The target was a DNA-binding transcriptional regulator of the MarR family, from Actinomycetes. The site was a mixed surface of helices, strands and a short acidic loop, with hydrophobic side chains lying among charged ones.

Target sequence: MYAMSSEGSFNELVHEPIRLRICGLLRAVDELDFAVLRDTLGISDAALSKHLKVLATAGFVTSKKIASEARADARRLTWLRLTDVGRGVFDDHIRALRKIAAGTDAFA

The starting binder was an antibody Fv: VH: EVTLKESGPALVKPTQTLTLTCTFSGFSLASMNMQPGWIRQPPGKALEWLANIIFLDIKYYNPSLKNRLTISKDTSKNQVVLTMTNMDPVDTATYYCARVFRFAFDVWGQGTMVTVSS VL: DIQMTQSPSSLSASVGDRVTITCLASEDIDNRLAWYQQKPGKAPKLLIYAASTLQSGVPSRFSGSGSGTDYTLTISSLQPEDFATYYCQQGEGQRYTFGGGTKVEIK

Here is the predicted structure of the unmutated complex.
Amino acid sequence: MYAMSSEGSFNELVHEPIRLRICGLLRAVDELDFAVLRDTLGISDAALSKHLKVLATAGFVTSKKIASEARADARRLTWLRLTDVGRGVFDDHIRALRKIAAGTDAFA
Amino acid sequence: EVTLKESGPALVKPTQTLTLTCTFSGFSLASMNMQPGWIRQPPGKALEWLANIIFLDIKYYNPSLKNRLTISKDTSKNQVVLTMTNMDPVDTATYYCARVFRFAFDVWGQGTMVTVSS
Amino acid sequence: DIQMTQSPSSLSASVGDRVTITCLASEDIDNRLAWYQQKPGKAPKLLIYAASTLQSGVPSRFSGSGSGTDYTLTISSLQPEDFATYYCQQGEGQRYTFGGGTKVEIK
Repeated sequence: MYAMSSEGSFNELVHEPIRLRICGLLRAVDELDFAVLRDTLGISDAALSKHLKVLATAGFVTSKKIASEARADARRLTWLRLTDVGRGVFDDHIRALRKIAAGTDAFA
Repeated sequence: EVTLKESGPALVKPTQTLTLTCTFSGFSLASMNMQPGWIRQPPGKALEWLANIIFLDIKYYNPSLKNRLTISKDTSKNQVVLTMTNMDPVDTATYYCARVFRFAFDVWGQGTMVTVSS
Repeated sequence: DIQMTQSPSSLSASVGDRVTITCLASEDIDNRLAWYQQKPGKAPKLLIYAASTLQSGVPSRFSGSGSGTDYTLTISSLQPEDFATYYCQQGEGQRYTFGGGTKVEIK
């Protein structure tokens, strides 16, 4: 038994263009702070917060406030991460997409 | 197989700027998940993280040293460069480059000893 | 900054002994904890990441445990080749802090 879903499993929530990019970035580097993620995606705070809330409600991402650098106002940064479930769902989604893109899965 | 090799001067005088280069083999620094970094170890002392760089040239520095450090990468040469300004004898250490994986460093260079003295 | 307090700073043990090394983080690091072995003149070698996951090629006598702020490296049956210094390391927030090290000496 290798993985939960050896065939891959398409996920509509993750397939939304912004949420797909969020998951891809967090899969690549394990965690990013909110400002870095926002600036990389080129979207507003409100837009990012909305998408992160959708992913968090689904149990795919978590956040944690961690002090970073000596800030004058002692404000903590919010760091985003995939959960173990989120990593699995994302990997399954990518596996399904790769089969579609390669033409080896006539799923549609 | 990924290997890393540090290069740079063995001796630096106080106040000079140290420049170290890490050359990667068997892996491309253009990869999105490649996260090179630098760690140093003074003789007989513990390891101290210095800096790392991730995709899109996002850089993280040890806060106690950030004003002295610059990290950059040259994907065309598969190299990562660290500069450290205003060297002092307390900066005498072995300098390692390494790769970040899952909040840890899974591949290390052999290290290069840098002595700071007159 | 997250401080890592590693203990003991040194220990002596015999071949076959069970050895335990501990690390205490100044705040919850959510299992972002690694253990390294370093022999004189050599680079550190990753033993364990994510608190308890054994790196490929590392003997099964090494194990990691703990959560939150308290973490432990165990060597179940010490071998002559395990003479080395061991370091823990946390990696929260794209910042990395190492423990002070534990020198393990074989009697």

Residues are numbered sequentially along each chain; those marked heavy or light belong to the antibody, and all others to the target. Every verdict on binding came from a prediction, and the structures too were computed, not measured.

The first step, heavy Leu56Lys + light Glu92Trp, scored below the starting design. Light Glu92 had formed salt bridges with Lys64 and Arg81, whereas the tryptophan lay against Glu31 and Lys64. Heavy Leu56 had rested on Thr40, which the lysine hardly reached. New contacts elsewhere apparently did not repay these losses, and the start remained the working design.

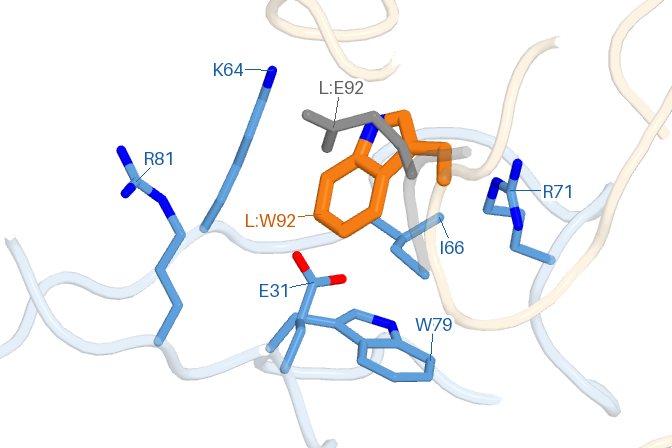
Light Glu92Trp, with the old side chain gray, the new one orange, and target residues including Glu31, Lys64 and Arg81 blue. Throughout, dashed lines are the polar contacts of just the one model drawn; the description keeps to bonds found in a majority of the models.

Light Glu92Tyr + light Gln94His was strongly disfavored by the calculation. No reliable pose emerged. Besides removing the bridging carboxylate, the pair replaced a glutamine that had hydrogen-bonded to the Glu31 backbone and leaned on Trp79; either loss could have mattered.

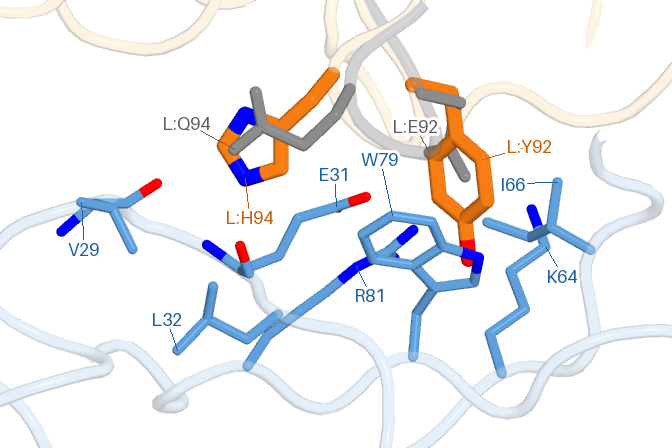
Light Glu92Tyr + light Gln94His, laid onto the earlier pose, with Glu31, Lys64, Trp79 and Arg81.

With heavy Phe103Arg, predicted affinity was far lower. The CDR-H3 ring had lain across Asp30 and Glu31. Arginine might seem a natural partner for two acids, but the variant could not be placed with confidence, suggesting that the flat packing surface mattered more than charge.

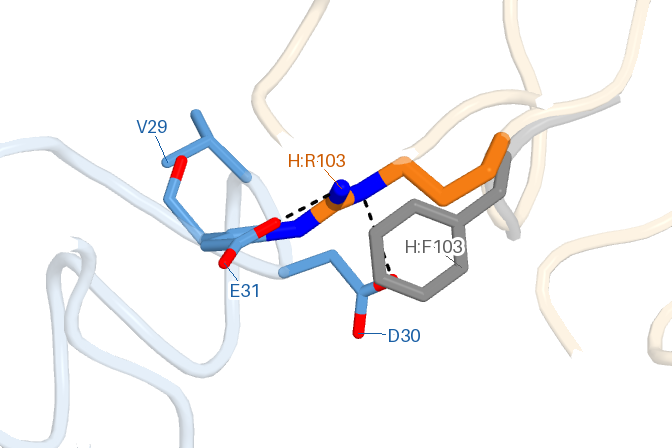
Heavy Phe103Arg beside Val29, Asp30 and Glu31.

Heavy Asn33His was predicted to be harmless, though no gain. Both side chains sat against Ala28. Contacts appeared elsewhere, including a salt bridge from light Asp30 to Lys64, without shifting the result, and the asparagine stayed.

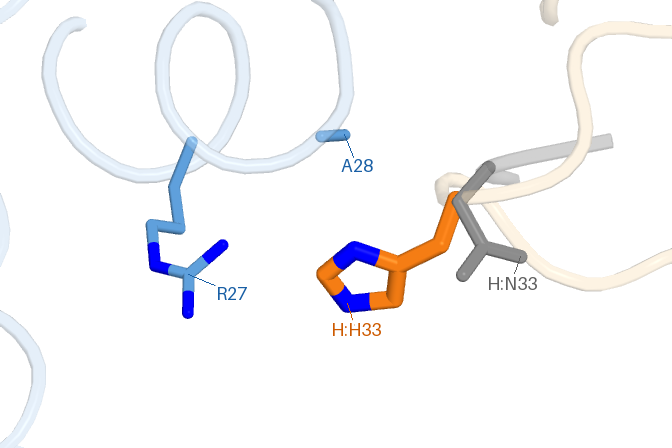
Heavy Asn33His beside Arg27 and Ala28.

Light Asp28Gly + light Glu92Arg underperformed badly in silico. The pose became uncertain. Light Asp28 had made a backbone hydrogen bond to Lys64, and the pair removed two negative charges while adding a positive one near Lys64 and Arg81, so repulsion was a plausible cause.

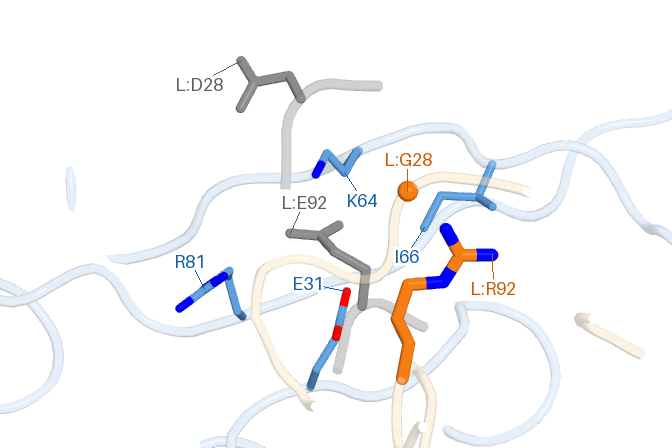
Light Asp28Gly + light Glu92Arg with Glu31, Lys64, Ile66 and Arg81.

Heavy Arg102Lys scored below the working design. Both residues put a positive charge near Arg87, and the lysine variant even added a backbone hydrogen bond to Asp30. The contacts did not explain the drop.

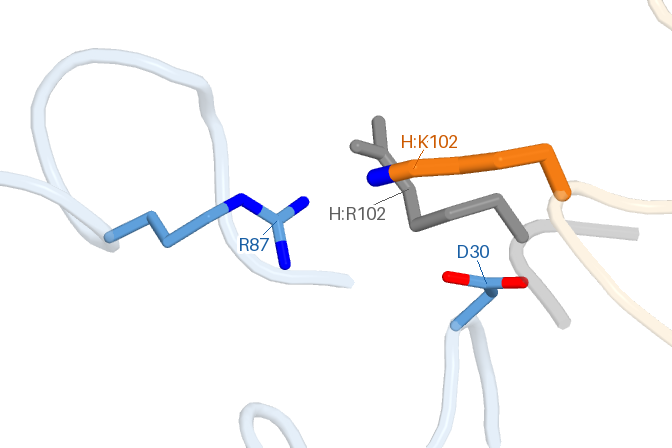
Heavy Arg102Lys with Asp30 and Arg87.

Light Asp28Trp was predicted to be very harmful. It left no dependable pose. The original bond to Lys64 ran through the backbone, which tryptophan could in principle supply too, so the likelier trouble was added bulk or lost negative charge beside that lysine.

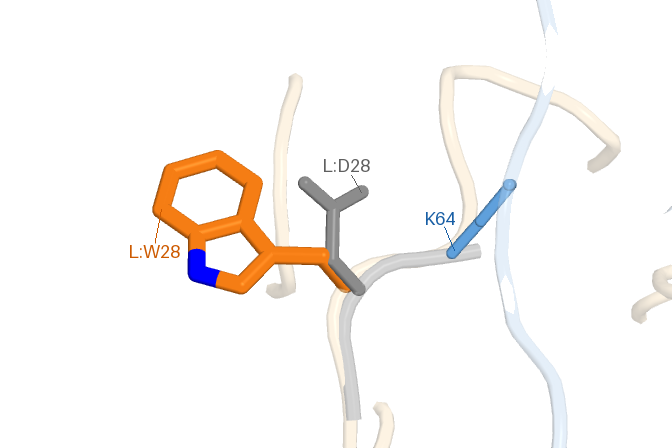
Light Asp28Trp next to Lys64.

The calculation strongly disfavored heavy Tyr60Trp. The CDR-H2 tyrosine had packed against Trp79. Perhaps the larger indole did not fit there, although the new complex was too uncertain to show it.

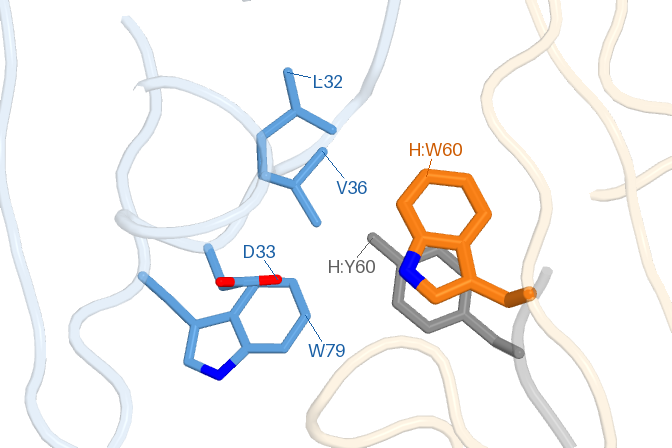
Heavy Tyr60Trp among Leu32, Asp33, Val36 and Trp79.

Heavy Gln35Val outperformed the working design in silico and was kept. The glutamine had pressed on Val29, while the valine only grazed Ala28 and Val29. The gains were elsewhere: heavy Phe55 reached Leu32, heavy Arg102 formed a salt bridge with Asp84, and heavy Phe103 made a backbone hydrogen bond to Asp30, though heavy Ile58 left Val36. The smaller side chain probably let the neighboring loops settle more closely onto the target.

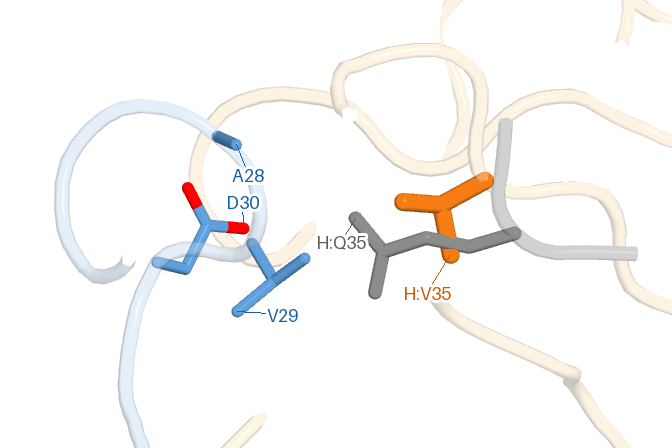
Heavy Gln35Val beside Ala28, Val29 and Asp30.

Heavy Phe101His + light Glu92Phe scored far below the new working design. Heavy Phe101 had only brushed Asp30, whereas light Glu92 held the salt bridges to Lys64 and Arg81. That made the light swap the likelier culprit, but with paired swaps and no trustworthy pose, this remained a guess.

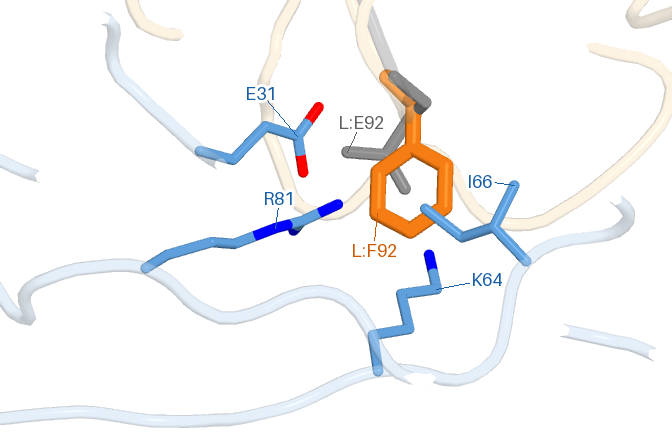
Light Glu92Phe, laid onto the earlier pose, with Glu31, Lys64, Ile66 and Arg81.

With light Gly93Phe, predicted affinity was higher, and the swap was carried forward. The glycine had offered just a backbone hydrogen bond to Glu31. Phenylalanine preserved it and spread its ring over Lys64, Ile66 and Trp79, while light Glu92 gave up its contact with Ile66. The ring seemed to cover a largely nonpolar patch on the strands that glycine could not reach.

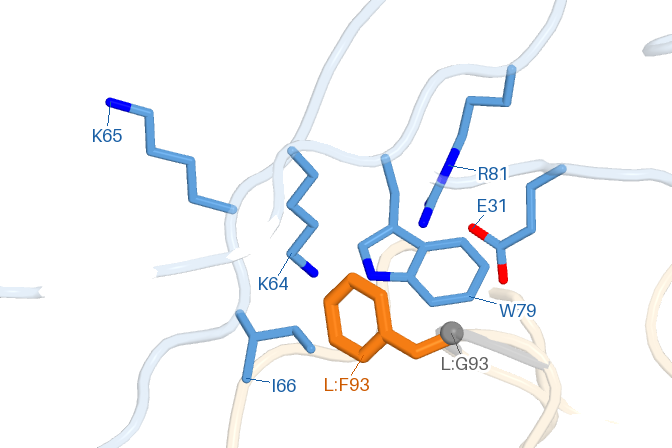
Light Gly93Phe with Glu31, Lys64, Ile66 and Trp79.

Heavy Arg102Tyr + light Arg32Glu was disfavored by the calculation. The tyrosine traded the Asp84 salt bridge for a hydrogen bond and still lay against Arg87. The glutamate turned a like-charge encounter with Arg81 into a salt bridge, but it sat near acidic Glu31, and light Glu92 lost its own bridge to Arg81. One repulsion had apparently been exchanged for another.

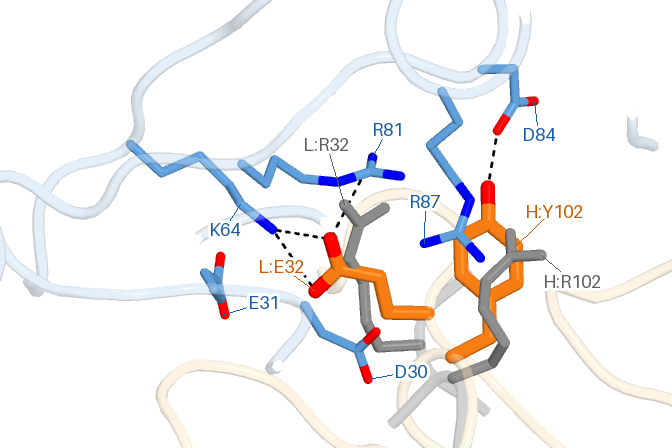
Heavy Arg102Tyr + light Arg32Glu with Glu31, Arg81, Asp84 and Arg87.

Heavy Asn33Gly + heavy Tyr60Thr underperformed in silico. Heavy position 33 skimmed Ala28 either way. The tyrosine, by now in only loose contact with Leu32, Val36 and Trp79, gave way to a threonine that just reached Arg76. Heavy Ile58 regained Val36, but light Gln94 lost a hydrogen bond to the Val29 backbone, hinting that the smaller residues let the interface shift.

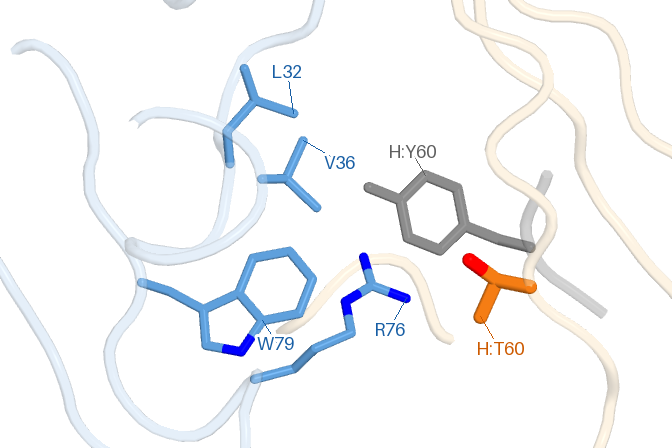
Heavy Tyr60Thr with Leu32, Val36, Arg76 and Trp79.

Heavy Arg102Lys, tried on this later working design, was predicted to be harmful. The lysine kept the backbone bond to Asp30 and the like charge near Arg87, but lost both the Asp84 salt bridge and the packing against Arg87. Its shorter reach and lack of a flat guanidinium may have mattered, though Asp84 could not be the whole story, since lysine had also fared worse before that bridge formed.

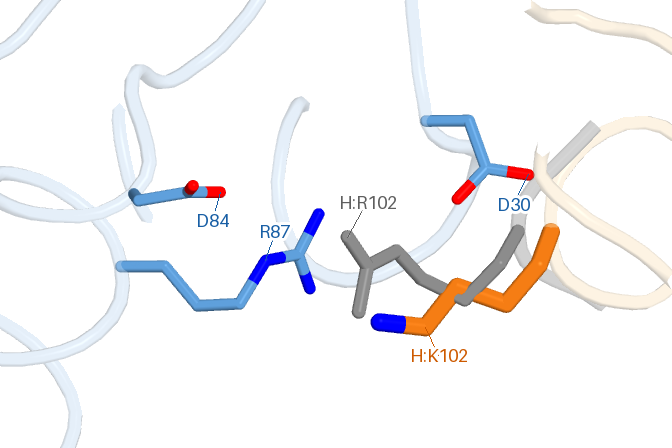
Heavy Arg102Lys with Asp30, Asp84 and Arg87.

Heavy Met32Leu + heavy Leu56Asn scored above the working design, and both swaps were kept. The methionine had rested on Leu25 and Ala28, while its replacement only grazed Ala28 and Val29; the asparagine likewise drew back from Thr40. Meanwhile heavy Val35 closed onto Val29. A better seat on that helix was one possible reading, but the contacts explained little, and neither swap could be credited alone.

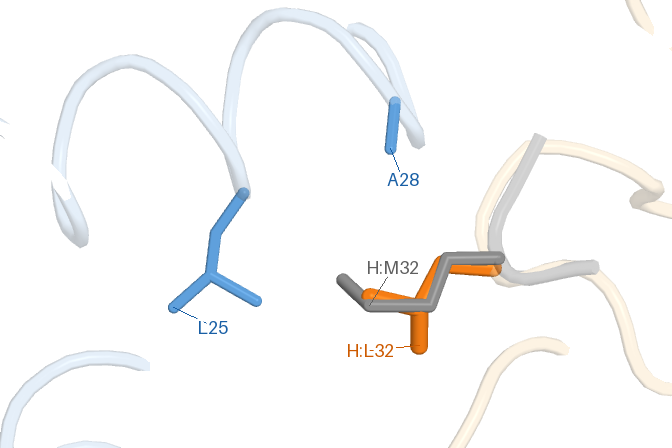
Heavy Met32Leu beside Leu25 and Ala28.

Predicted affinity was lower after the reversion light Phe93Gly. The backbone bond to Glu31 survived, but the packing against Lys64, Ile66 and Trp79 vanished, supporting the idea that the ring itself had produced the earlier gain.

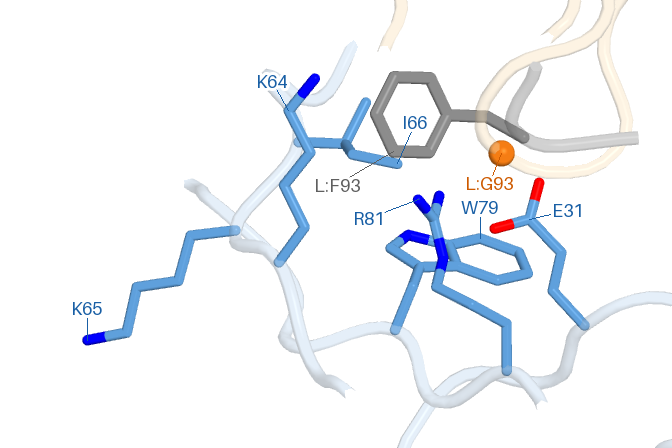
Light Phe93Gly with Glu31, Lys64, Ile66 and Trp79.

Heavy Arg102Tyr alone scored about level with the working design and was not adopted. The tyrosine kept the Asp30 backbone bond, hydrogen-bonded to Asp84 and lay against Arg87 without a like charge, so relief of repulsion may have balanced the lost salt bridge. This step pointed to light Arg32Glu as the liability in the earlier pair, although the background had since changed.

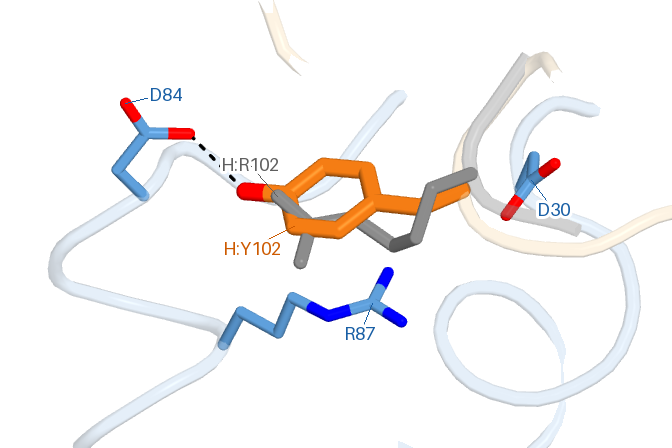
Heavy Arg102Tyr with Asp30, Asp84 and Arg87.

Light Glu92Asp + light Gln94Tyr was heavily disfavored by the calculation. The tyrosine retained the hydrogen bonds to Val29 and Glu31 and the contact with Trp79, but the shorter aspartate bridged only to Arg81. Light Asp28 also lost its bond to Lys64, light Asp30 its bridge to Arg81, and heavy Ile54 its packing against Val29. Either the shortened acid or the bulkier ring could have displaced this network.

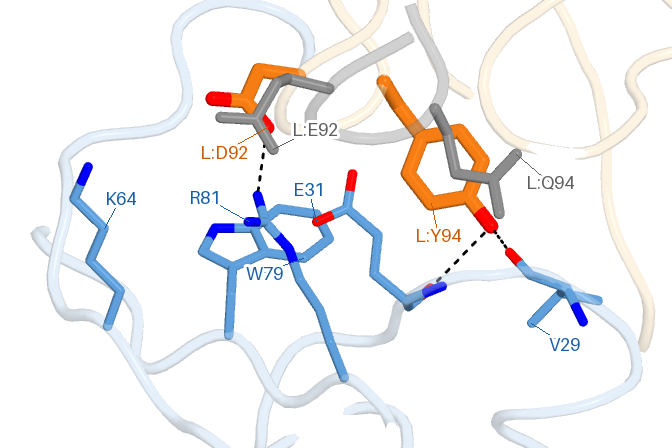
Light Glu92Asp + light Gln94Tyr with Val29, Glu31, Lys64, Trp79 and Arg81.

The best design overall carried heavy Met32Leu + heavy Gln35Val + heavy Leu56Asn + light Gly93Phe. It scored far above the start, with a confidently predicted interface.

Final sequence: VH: EVTLKESGPALVKPTQTLTLTCTFSGFSLASLNMVPGWIRQPPGKALEWLANIIFNDIKYYNPSLKNRLTISKDTSKNQVVLTMTNMDPVDTATYYCARVFRFAFDVWGQGTMVTVSS VL: DIQMTQSPSSLSASVGDRVTITCLASEDIDNRLAWYQQKPGKAPKLLIYAASTLQSGVPSRFSGSGSGTDYTLTISSLQPEDFATYYCQQGEFQRYTFGGGTKVEIK

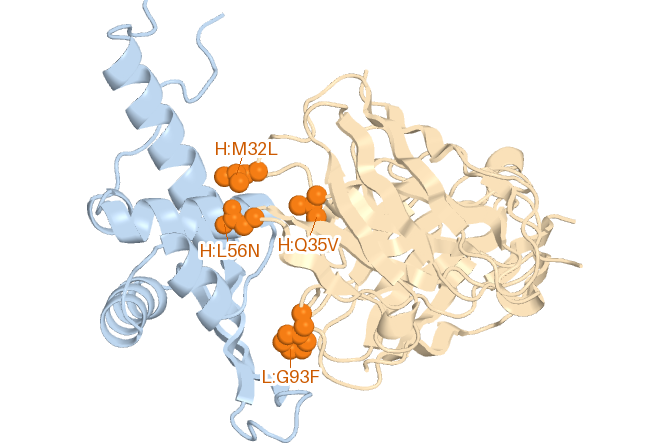
The whole final complex, with the target pale blue, the binder pale orange, and side chains that differ from the start as orange spheres.

Taken together, the predictions favored a binder that covered hydrophobic surface on both sides of the acidic loop and hydrogen-bonded along the loop itself. On the helical side, that meant compact heavy Val35 with heavy Ile54 and heavy Phe55 around Val29. Heavy Phe103 supplied a ring over Asp30 and Glu31, and heavy position 102 did best with a long, planar, polar group, arginine or tyrosine, reaching Asp84 and lying against Arg87. On the strands, the predictions favored an aromatic ring at light position 93 over Ile66 and Trp79, with heavy Tyr60 and light Gln94 also meeting Trp79, and acids at light positions 28, 30 and 92 facing Lys64 and Arg81. Every variant lacking light Glu92 lost ground, although that residue was never changed alone. The calculation disfavored stripping those acids, and probably adding another beside Glu31, as well as arginine at heavy 103, lysine at heavy 102, and tryptophan at heavy 60 or light 28.